# Side-chain replacements in a nanobody against a DUF4258 protein

Target, a DUF4258 domain-containing protein from an Ignavibacteriales bacterium: MKTIYTDIFENNIRLTEERWQHIIEREEMIGQEIKIGETLALPDIIKRSNYDSEVYLYYKFYPSTPVTSKYLVVIAKITEDDAFILSSFFTDKIKSGETQWQQ

Starting nanobody, numbered sequentially rather than by an antibody scheme: EVQLLESGGGLVQPGGSLRLSCAASGRTSGLYYMAWFRQAPGKERELVSEIIDGEFTGYADSVKGRFTISRDNSKNTLYLQMNSLKPEDTAVYYCNADAVSGSDYYDYWGQGTLVTVSS

Computed backbone of the complex, before any changes:
């Protein structure tokens, strides 16, 4: 277990050390733990996965990142009994599909 | 259970191209993440390219602009198009897929396919 974040809906979303090691295989994600927490707590938009109805993509726009202005995406699985981070990365776009939340 | 089977490796000259395939079978619903990793002799396995939720692609800096990952959901098959190949691309290439079921995380790996880039 690396940490537990609280999202905008007060879910406790766990990040494991193994998932963190997967995330930082992208070098620009090294040191971005705080942005992950901010994105879960105050997202701009939340989308549902096209592949798993319990998987959600939280987006937040950052005007300055290690690479340029980008969205940060945090992908989490949220079930009745558990919530945990699957991945996180910077992107230029918000995916198509069902919007679950918008600021 | 998911099984991953890679194919398409071989010997190619520098500047050449190869297309790798990874056929996924079994319980393939919920595969939100698929990727290619590679391992050169005496080196650690490294991420080459990934596709997330079928739309978001990522690439290692060393392959950007030369490699393209894609996924055909109708065939449950992951591809890696490798162009402008260099000797440093020589490695065993592994298909990887991640799935979740309930609260459990599952990580699947193929057996690997060898790519050799040599004149």

The site spanned the target's helical Arg19, His22 and Glu25, a strand surface including Leu57, Phe84, Leu86 and Phe89, and loops bearing Arg26, Tyr51 and Lys95. All structures and effects described here came from a prediction model and may not reflect real binding. The starting nanobody served as the initial working design.

## D53P/G54L/V100A

In this model, D53P/G54L/V100A appeared to leave the binder worse at binding the target. CDR2 Asp53 had made polar contacts with target Ser49, Asn50 and Lys95, its neighbor Gly54 had grazed Tyr51, and CDR3 Val100 had rested on Lys77, Phe84 and Leu86. The variant had no reliable pose, and no single replacement could be blamed.

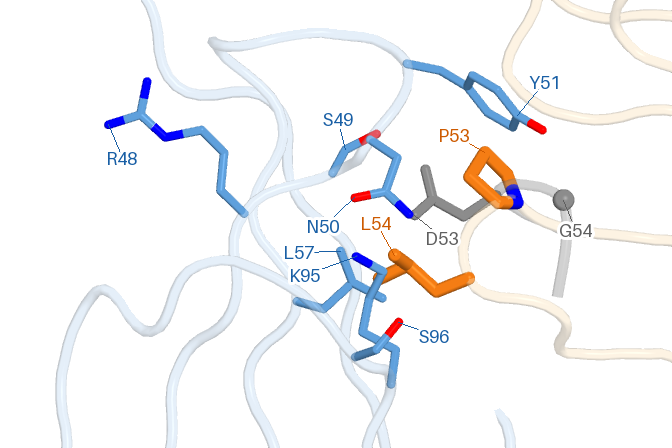
D53P/G54L overlaid on the earlier pose near Ser49, Tyr51 and Lys95, with old side chains gray, new ones orange and target residues blue. Here and below, any dashes link polar atoms that lie close in one sampled model; the text follows the consensus of the predictions, so the two can differ.

## Y32F

Predicted binding with Y32F held. In CDR1, phenylalanine lay against target Leu86 as tyrosine had, suggesting that the hydroxyl was dispensable. Tyr32 was kept.

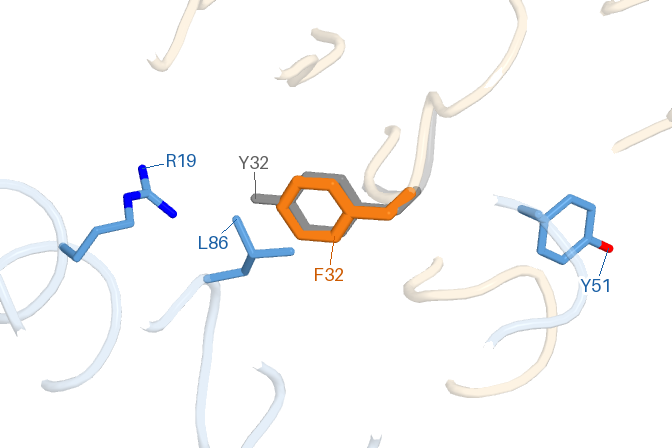
Y32F with target Arg19, Tyr51 and Leu86.

## Y32T/E50Q/D53I

The Y32T/E50Q/D53I variant was predicted to perform worse than the working design. It removed the ring covering target Leu86 and the CDR2 charges paired with Arg26 and Lys95. The model could not place it confidently, and the three effects were inseparable.

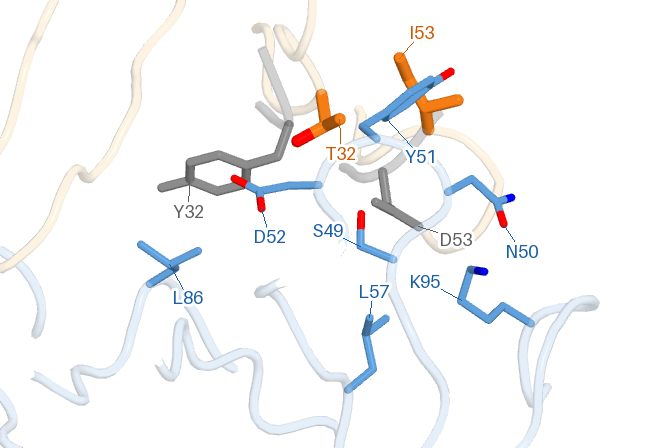
Y32T/D53I overlaid on the earlier pose near target Ser49, Leu86 and Lys95.

## D53K

There was reason to expect that D53K made binding weaker. Lysine put a positive charge where aspartate had paired with target Lys95. Repulsion was plausible, but the pose was too uncertain to show it.

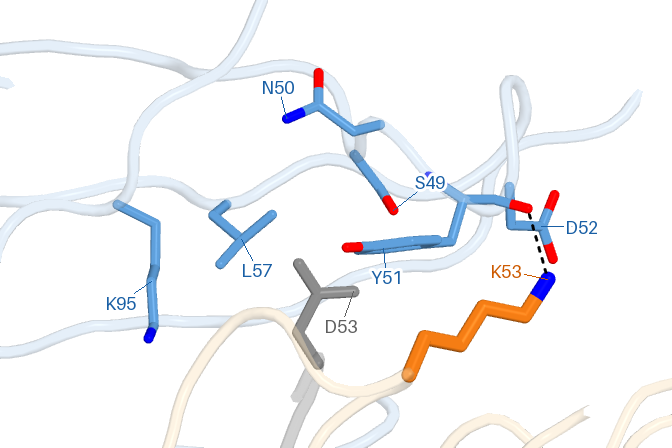
D53K with target Ser49, Tyr51 and Lys95.

## E55D

With E55D, predicted affinity stayed about the same. CDR2 Glu55 had lain along target Lys95 and hydrogen-bonded to Ser96. The shorter aspartate gave no dependable pose, so the tie was doubtful, and Glu55 stayed.

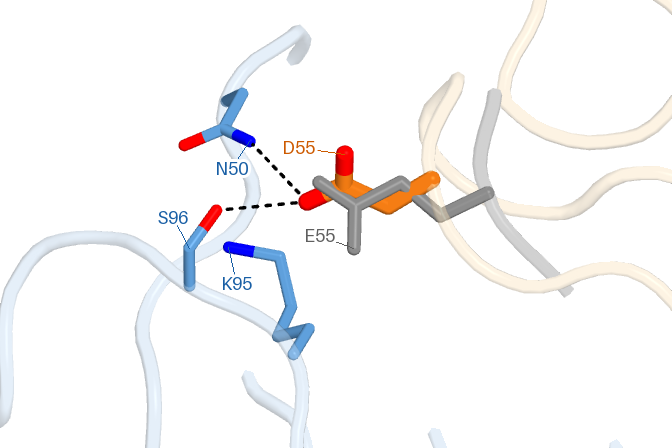
E55D with target Asn50, Lys95 and Ser96.

## Y32R

Y32R disfavored binding in the model. No convincing pose emerged, but a flexible, charged side chain was probably a poorer partner than an aromatic ring for target Leu86.

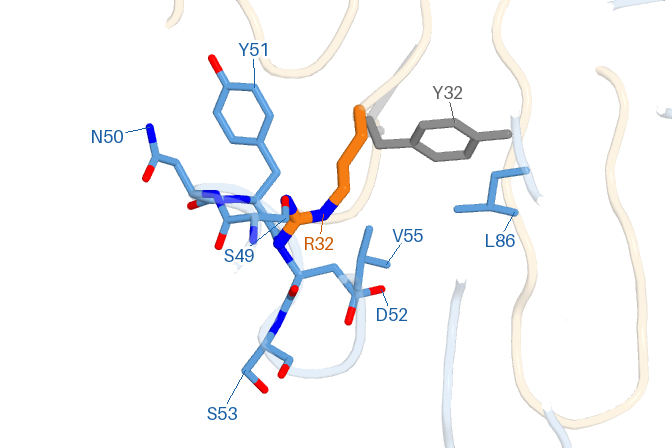
Y32R overlaid on the earlier pose near target Tyr51, Asp52 and Leu86.

## V100N

V100N appeared to leave the modelled binder worse at binding. Valine had covered target Phe84, Leu86 and Lys77. A polar amide likely suited this largely greasy patch less well, although the variant's placement was unresolved.

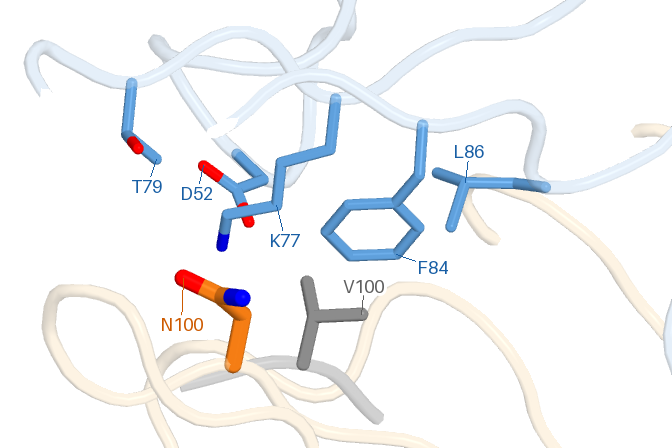
V100N with target Lys77, Phe84 and Leu86.

## D98Q

Computed binding with D98Q improved. CDR3 Asp98 had formed a salt bridge with target Arg19, whereas glutamine only brushed Arg19 and His22. These contacts did not explain the gain. Gln98 entered the working design.

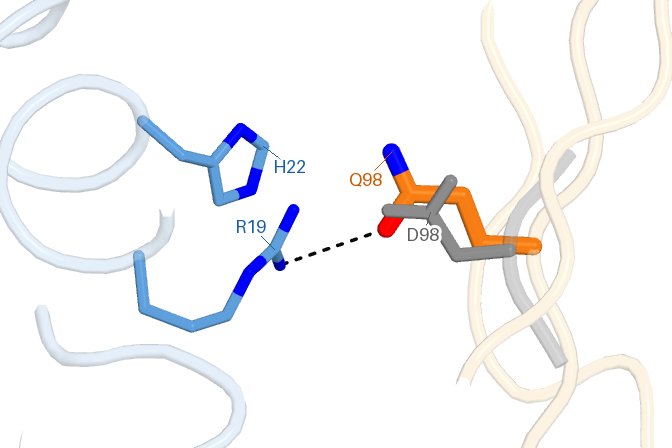
D98Q with target Arg19 and His22.

## L31I/F56S/S103F

The L31I/F56S/S103F variant performed worse than the working design in the prediction, with no trustworthy pose. CDR1 Leu31 had only skimmed target Tyr51, and CDR3 Ser103 had hydrogen-bonded to Asp82. CDR2 Phe56 had nestled among Leu57, Tyr59, Phe89 and nearby side chains, making its loss a likely but unproven cause.

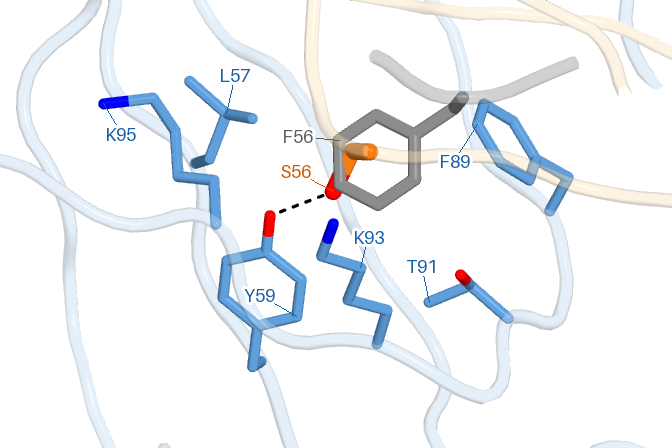
F56S with target Leu57, Tyr59, Phe89 and Lys95.

## L31P/D53N

L31P/D53N was expected to make binding neither stronger nor weaker. Pro31 made no lasting contact, while Asn53 kept the hydrogen bond to target Ser49 without the Lys95 salt bridge. That charge pair therefore seemed inessential. Neither replacement was kept.

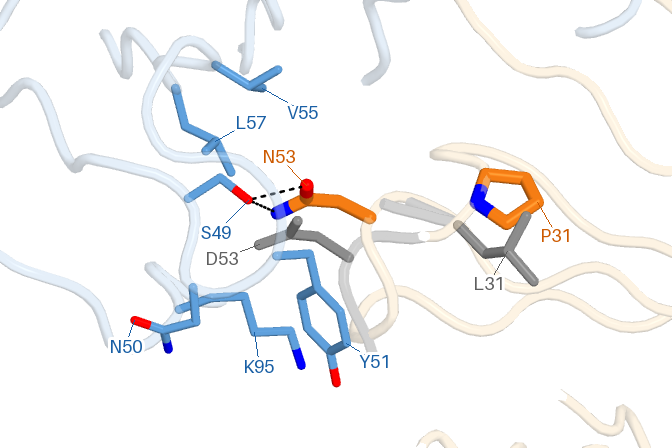
L31P/D53N with target Ser49, Tyr51 and Lys95.

## G102R/Y105I

With G102R/Y105I, predicted affinity increased. In CDR3, Gly102 had scarcely met the target, whereas arginine reached Thr79 and formed salt bridges with Glu54 and Asp81. Ile105 kept tyrosine's contact with target Arg19 and added Phe84 and Leu86. Either charge pairing or nonpolar packing could have helped, and both replacements were carried forward.

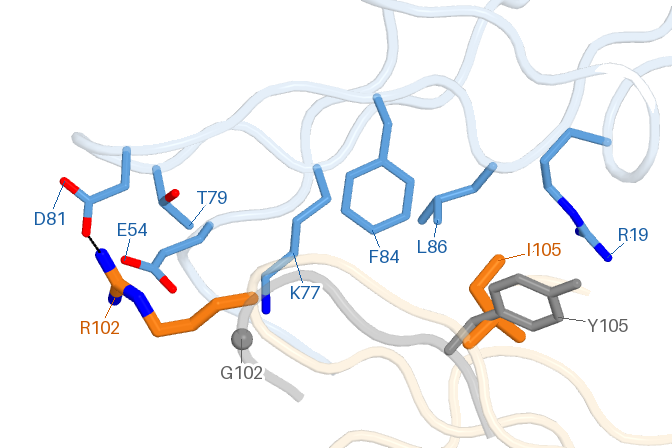
G102R/Y105I with target Arg19, Glu54, Asp81, Phe84 and Leu86.

## V100F/R102F

V100F/R102F disfavored predicted binding. Phe100 still reached target Phe84 and Leu86, but binder Ile105 lost contact with both, perhaps crowded out by the ring. Phe102 lay against target Asp81 and Asp82 without arginine's salt bridges. Either change could have been responsible.

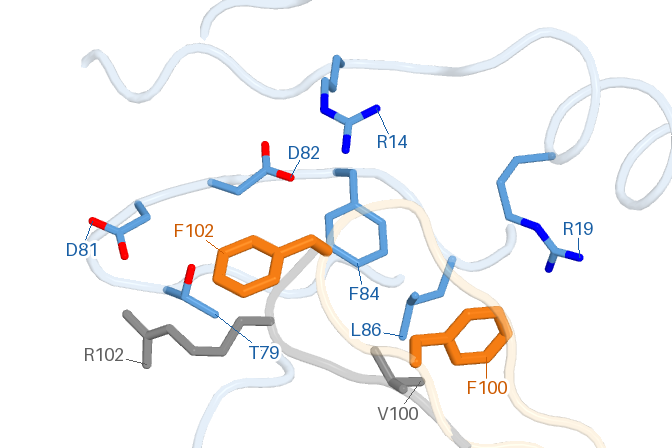
V100F/R102F with target Asp81, Asp82, Phe84 and Leu86.

## D53L

In this model, D53L appeared to leave the binder far better at binding. Leucine gave up aspartate's bonds to target Ser49 and Lys95 and settled against Tyr51, Val55, Leu57 and Ile75. Burial in this hydrophobic patch was probably worth more than the polar bonds. The earlier isoleucine had come with other replacements, so it was no counterexample.

Elsewhere, target Tyr51 exchanged its contacts with framework Arg71 and Asn73 for a hydrogen bond to the binder's Leu31 backbone, and framework Phe37 and Leu47 met target Glu25. Leu53 was adopted.

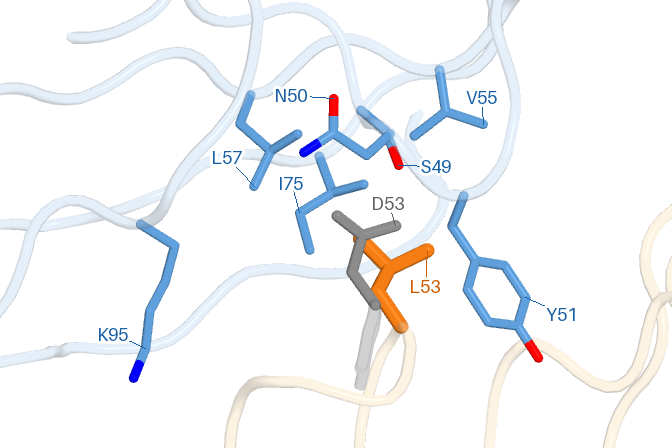
D53L with target Ser49, Tyr51, Val55, Leu57, Ile75 and Lys95.

## E50L/I105T

Modelled binding with E50L/I105T worsened sharply. Leu50 could not keep glutamate's salt bridge to target Arg26, and the smaller, polar Thr105 left Phe84 and only grazed Arg19. The framework contacts with Glu25 also disappeared. The cost could not be divided between the replacements.

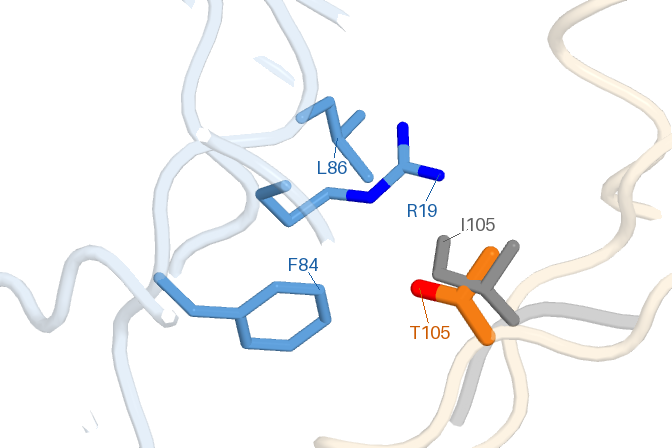
I105T with target Arg19, Phe84 and Leu86.

## I52M/L53F/F56Y

The I52M/L53F/F56Y variant was predicted to perform worse than the working design. CDR2 Met52 still met target Phe89, and Tyr56 gained hydrogen bonds to Tyr59 and the Lys95 backbone. However, neither Phe53 nor Tyr56 retained contact with target Leu57, suggesting that the bulkier set fitted less closely.

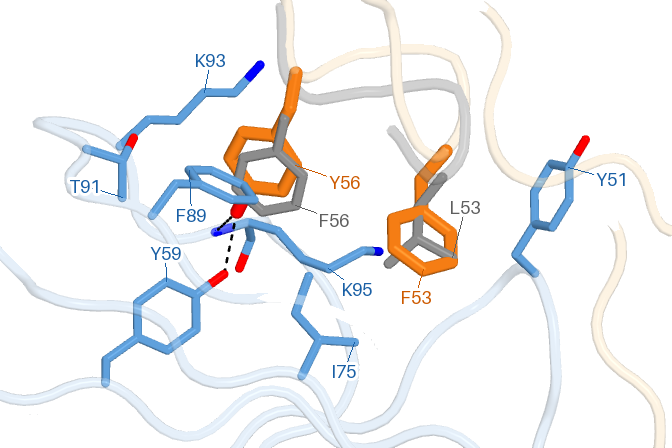
L53F/F56Y with target Tyr51, Tyr59, Ile75, Phe89 and Lys95.

## I52V/R102G/D107V

There was reason to expect that I52V/R102G/D107V made binding stronger. Val52 preserved the contact with target Phe89, Gly102 surrendered those with Thr79 and Asp81, and CDR3 Val107 brushed Glu18 and Arg19, where aspartate had made no steady contact. The contacts offered no clear explanation, though Arg102 was evidently not required. All three replacements were kept.

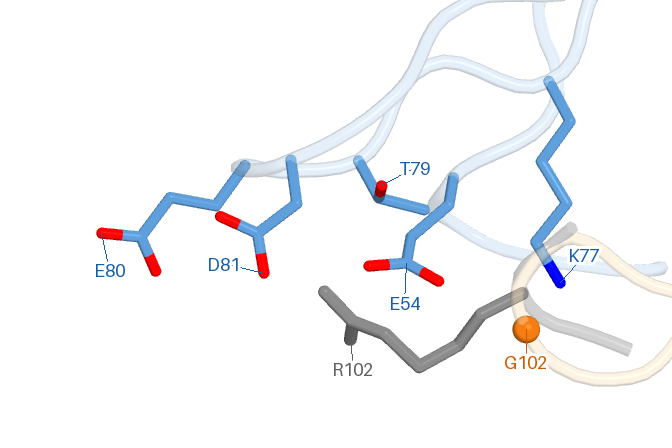
R102G with target Glu54, Thr79 and Asp81.

## Y32F revisited

With Y32F in this background, predicted affinity again stayed put. Tyr32 now hydrogen-bonded to target Arg19 as well as touching Tyr51 and Leu86. Phenylalanine kept only the packing, implying that the bond added little. Tyr32 remained.

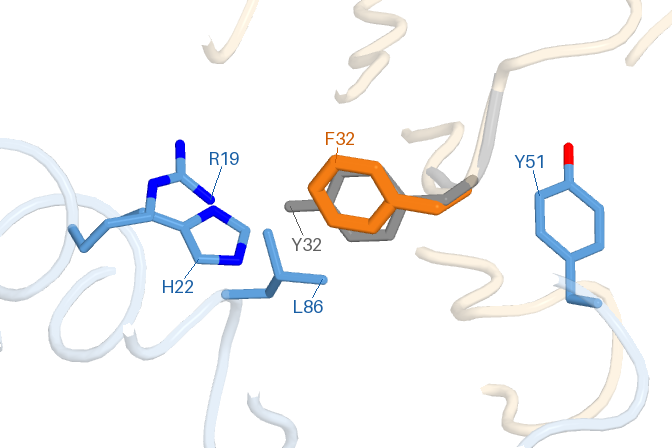
Y32F with target Arg19, His22, Tyr51 and Leu86.

## Y32W

Y32W had a roughly neutral influence on computed binding. Tryptophan lost the hydrogen bond to target Arg19, kept Tyr51 and Leu86, and reached Ser87. The position seemed to accept various aromatic rings, and the working design was unchanged.

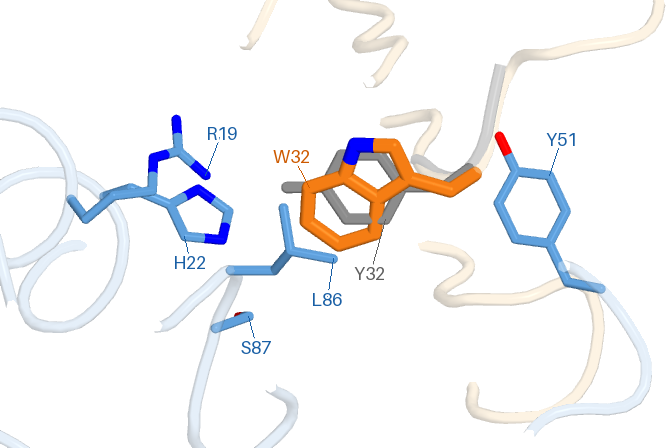
Y32W with target Arg19, Tyr51, Leu86 and Ser87.

## The final design and what the target wants

The best design carried I52V/D53L/D98Q/Y105I/D107V, with position 102 back at glycine. It had a confidently modelled interface and was predicted to bind far better than the start.

Final nanobody: EVQLLESGGGLVQPGGSLRLSCAASGRTSGLYYMAWFRQAPGKERELVSEIVLGEFTGYADSVKGRFTISRDNSKNTLYLQMNSLKPEDTAVYYCNAQAVSGSDIYVYWGQGTLVTVSS

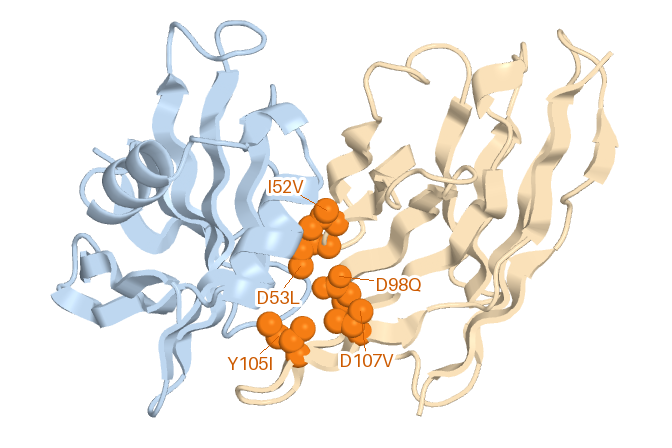
The final complex, with the target pale blue, the binder pale orange and side chains that differ from the start as orange spheres.

The predictions favored close-fitting nonpolar side chains over the target's strands. The clearest preference was for binder Leu53 against target Tyr51, Leu57 and Ile75, accompanied by Val52 and Phe56 on Phe89. Binder Val100 and Ile105 shared target Phe84 and Leu86, while position 32 accepted tyrosine, phenylalanine or tryptophan against Tyr51 and Leu86.

Among polar contacts, the model preferred glutamine to aspartate at binder position 98, and in the final structure it hydrogen-bonded to target Arg19 and His22. Binder Glu50 opposite Arg26 looked worth keeping, though it was never changed alone. The salt bridges from binder positions 53, 98 and 102 were dispensable.

The predictions argued against Arg32, Lys53 and Asn100 in the binder, each unfavorable by itself. Combinations that removed Glu50, shrank Phe56, made position 105 a threonine, or enlarged Leu53 or Val100 also fared worse, so those changes warranted caution, although their individual costs remained unknown.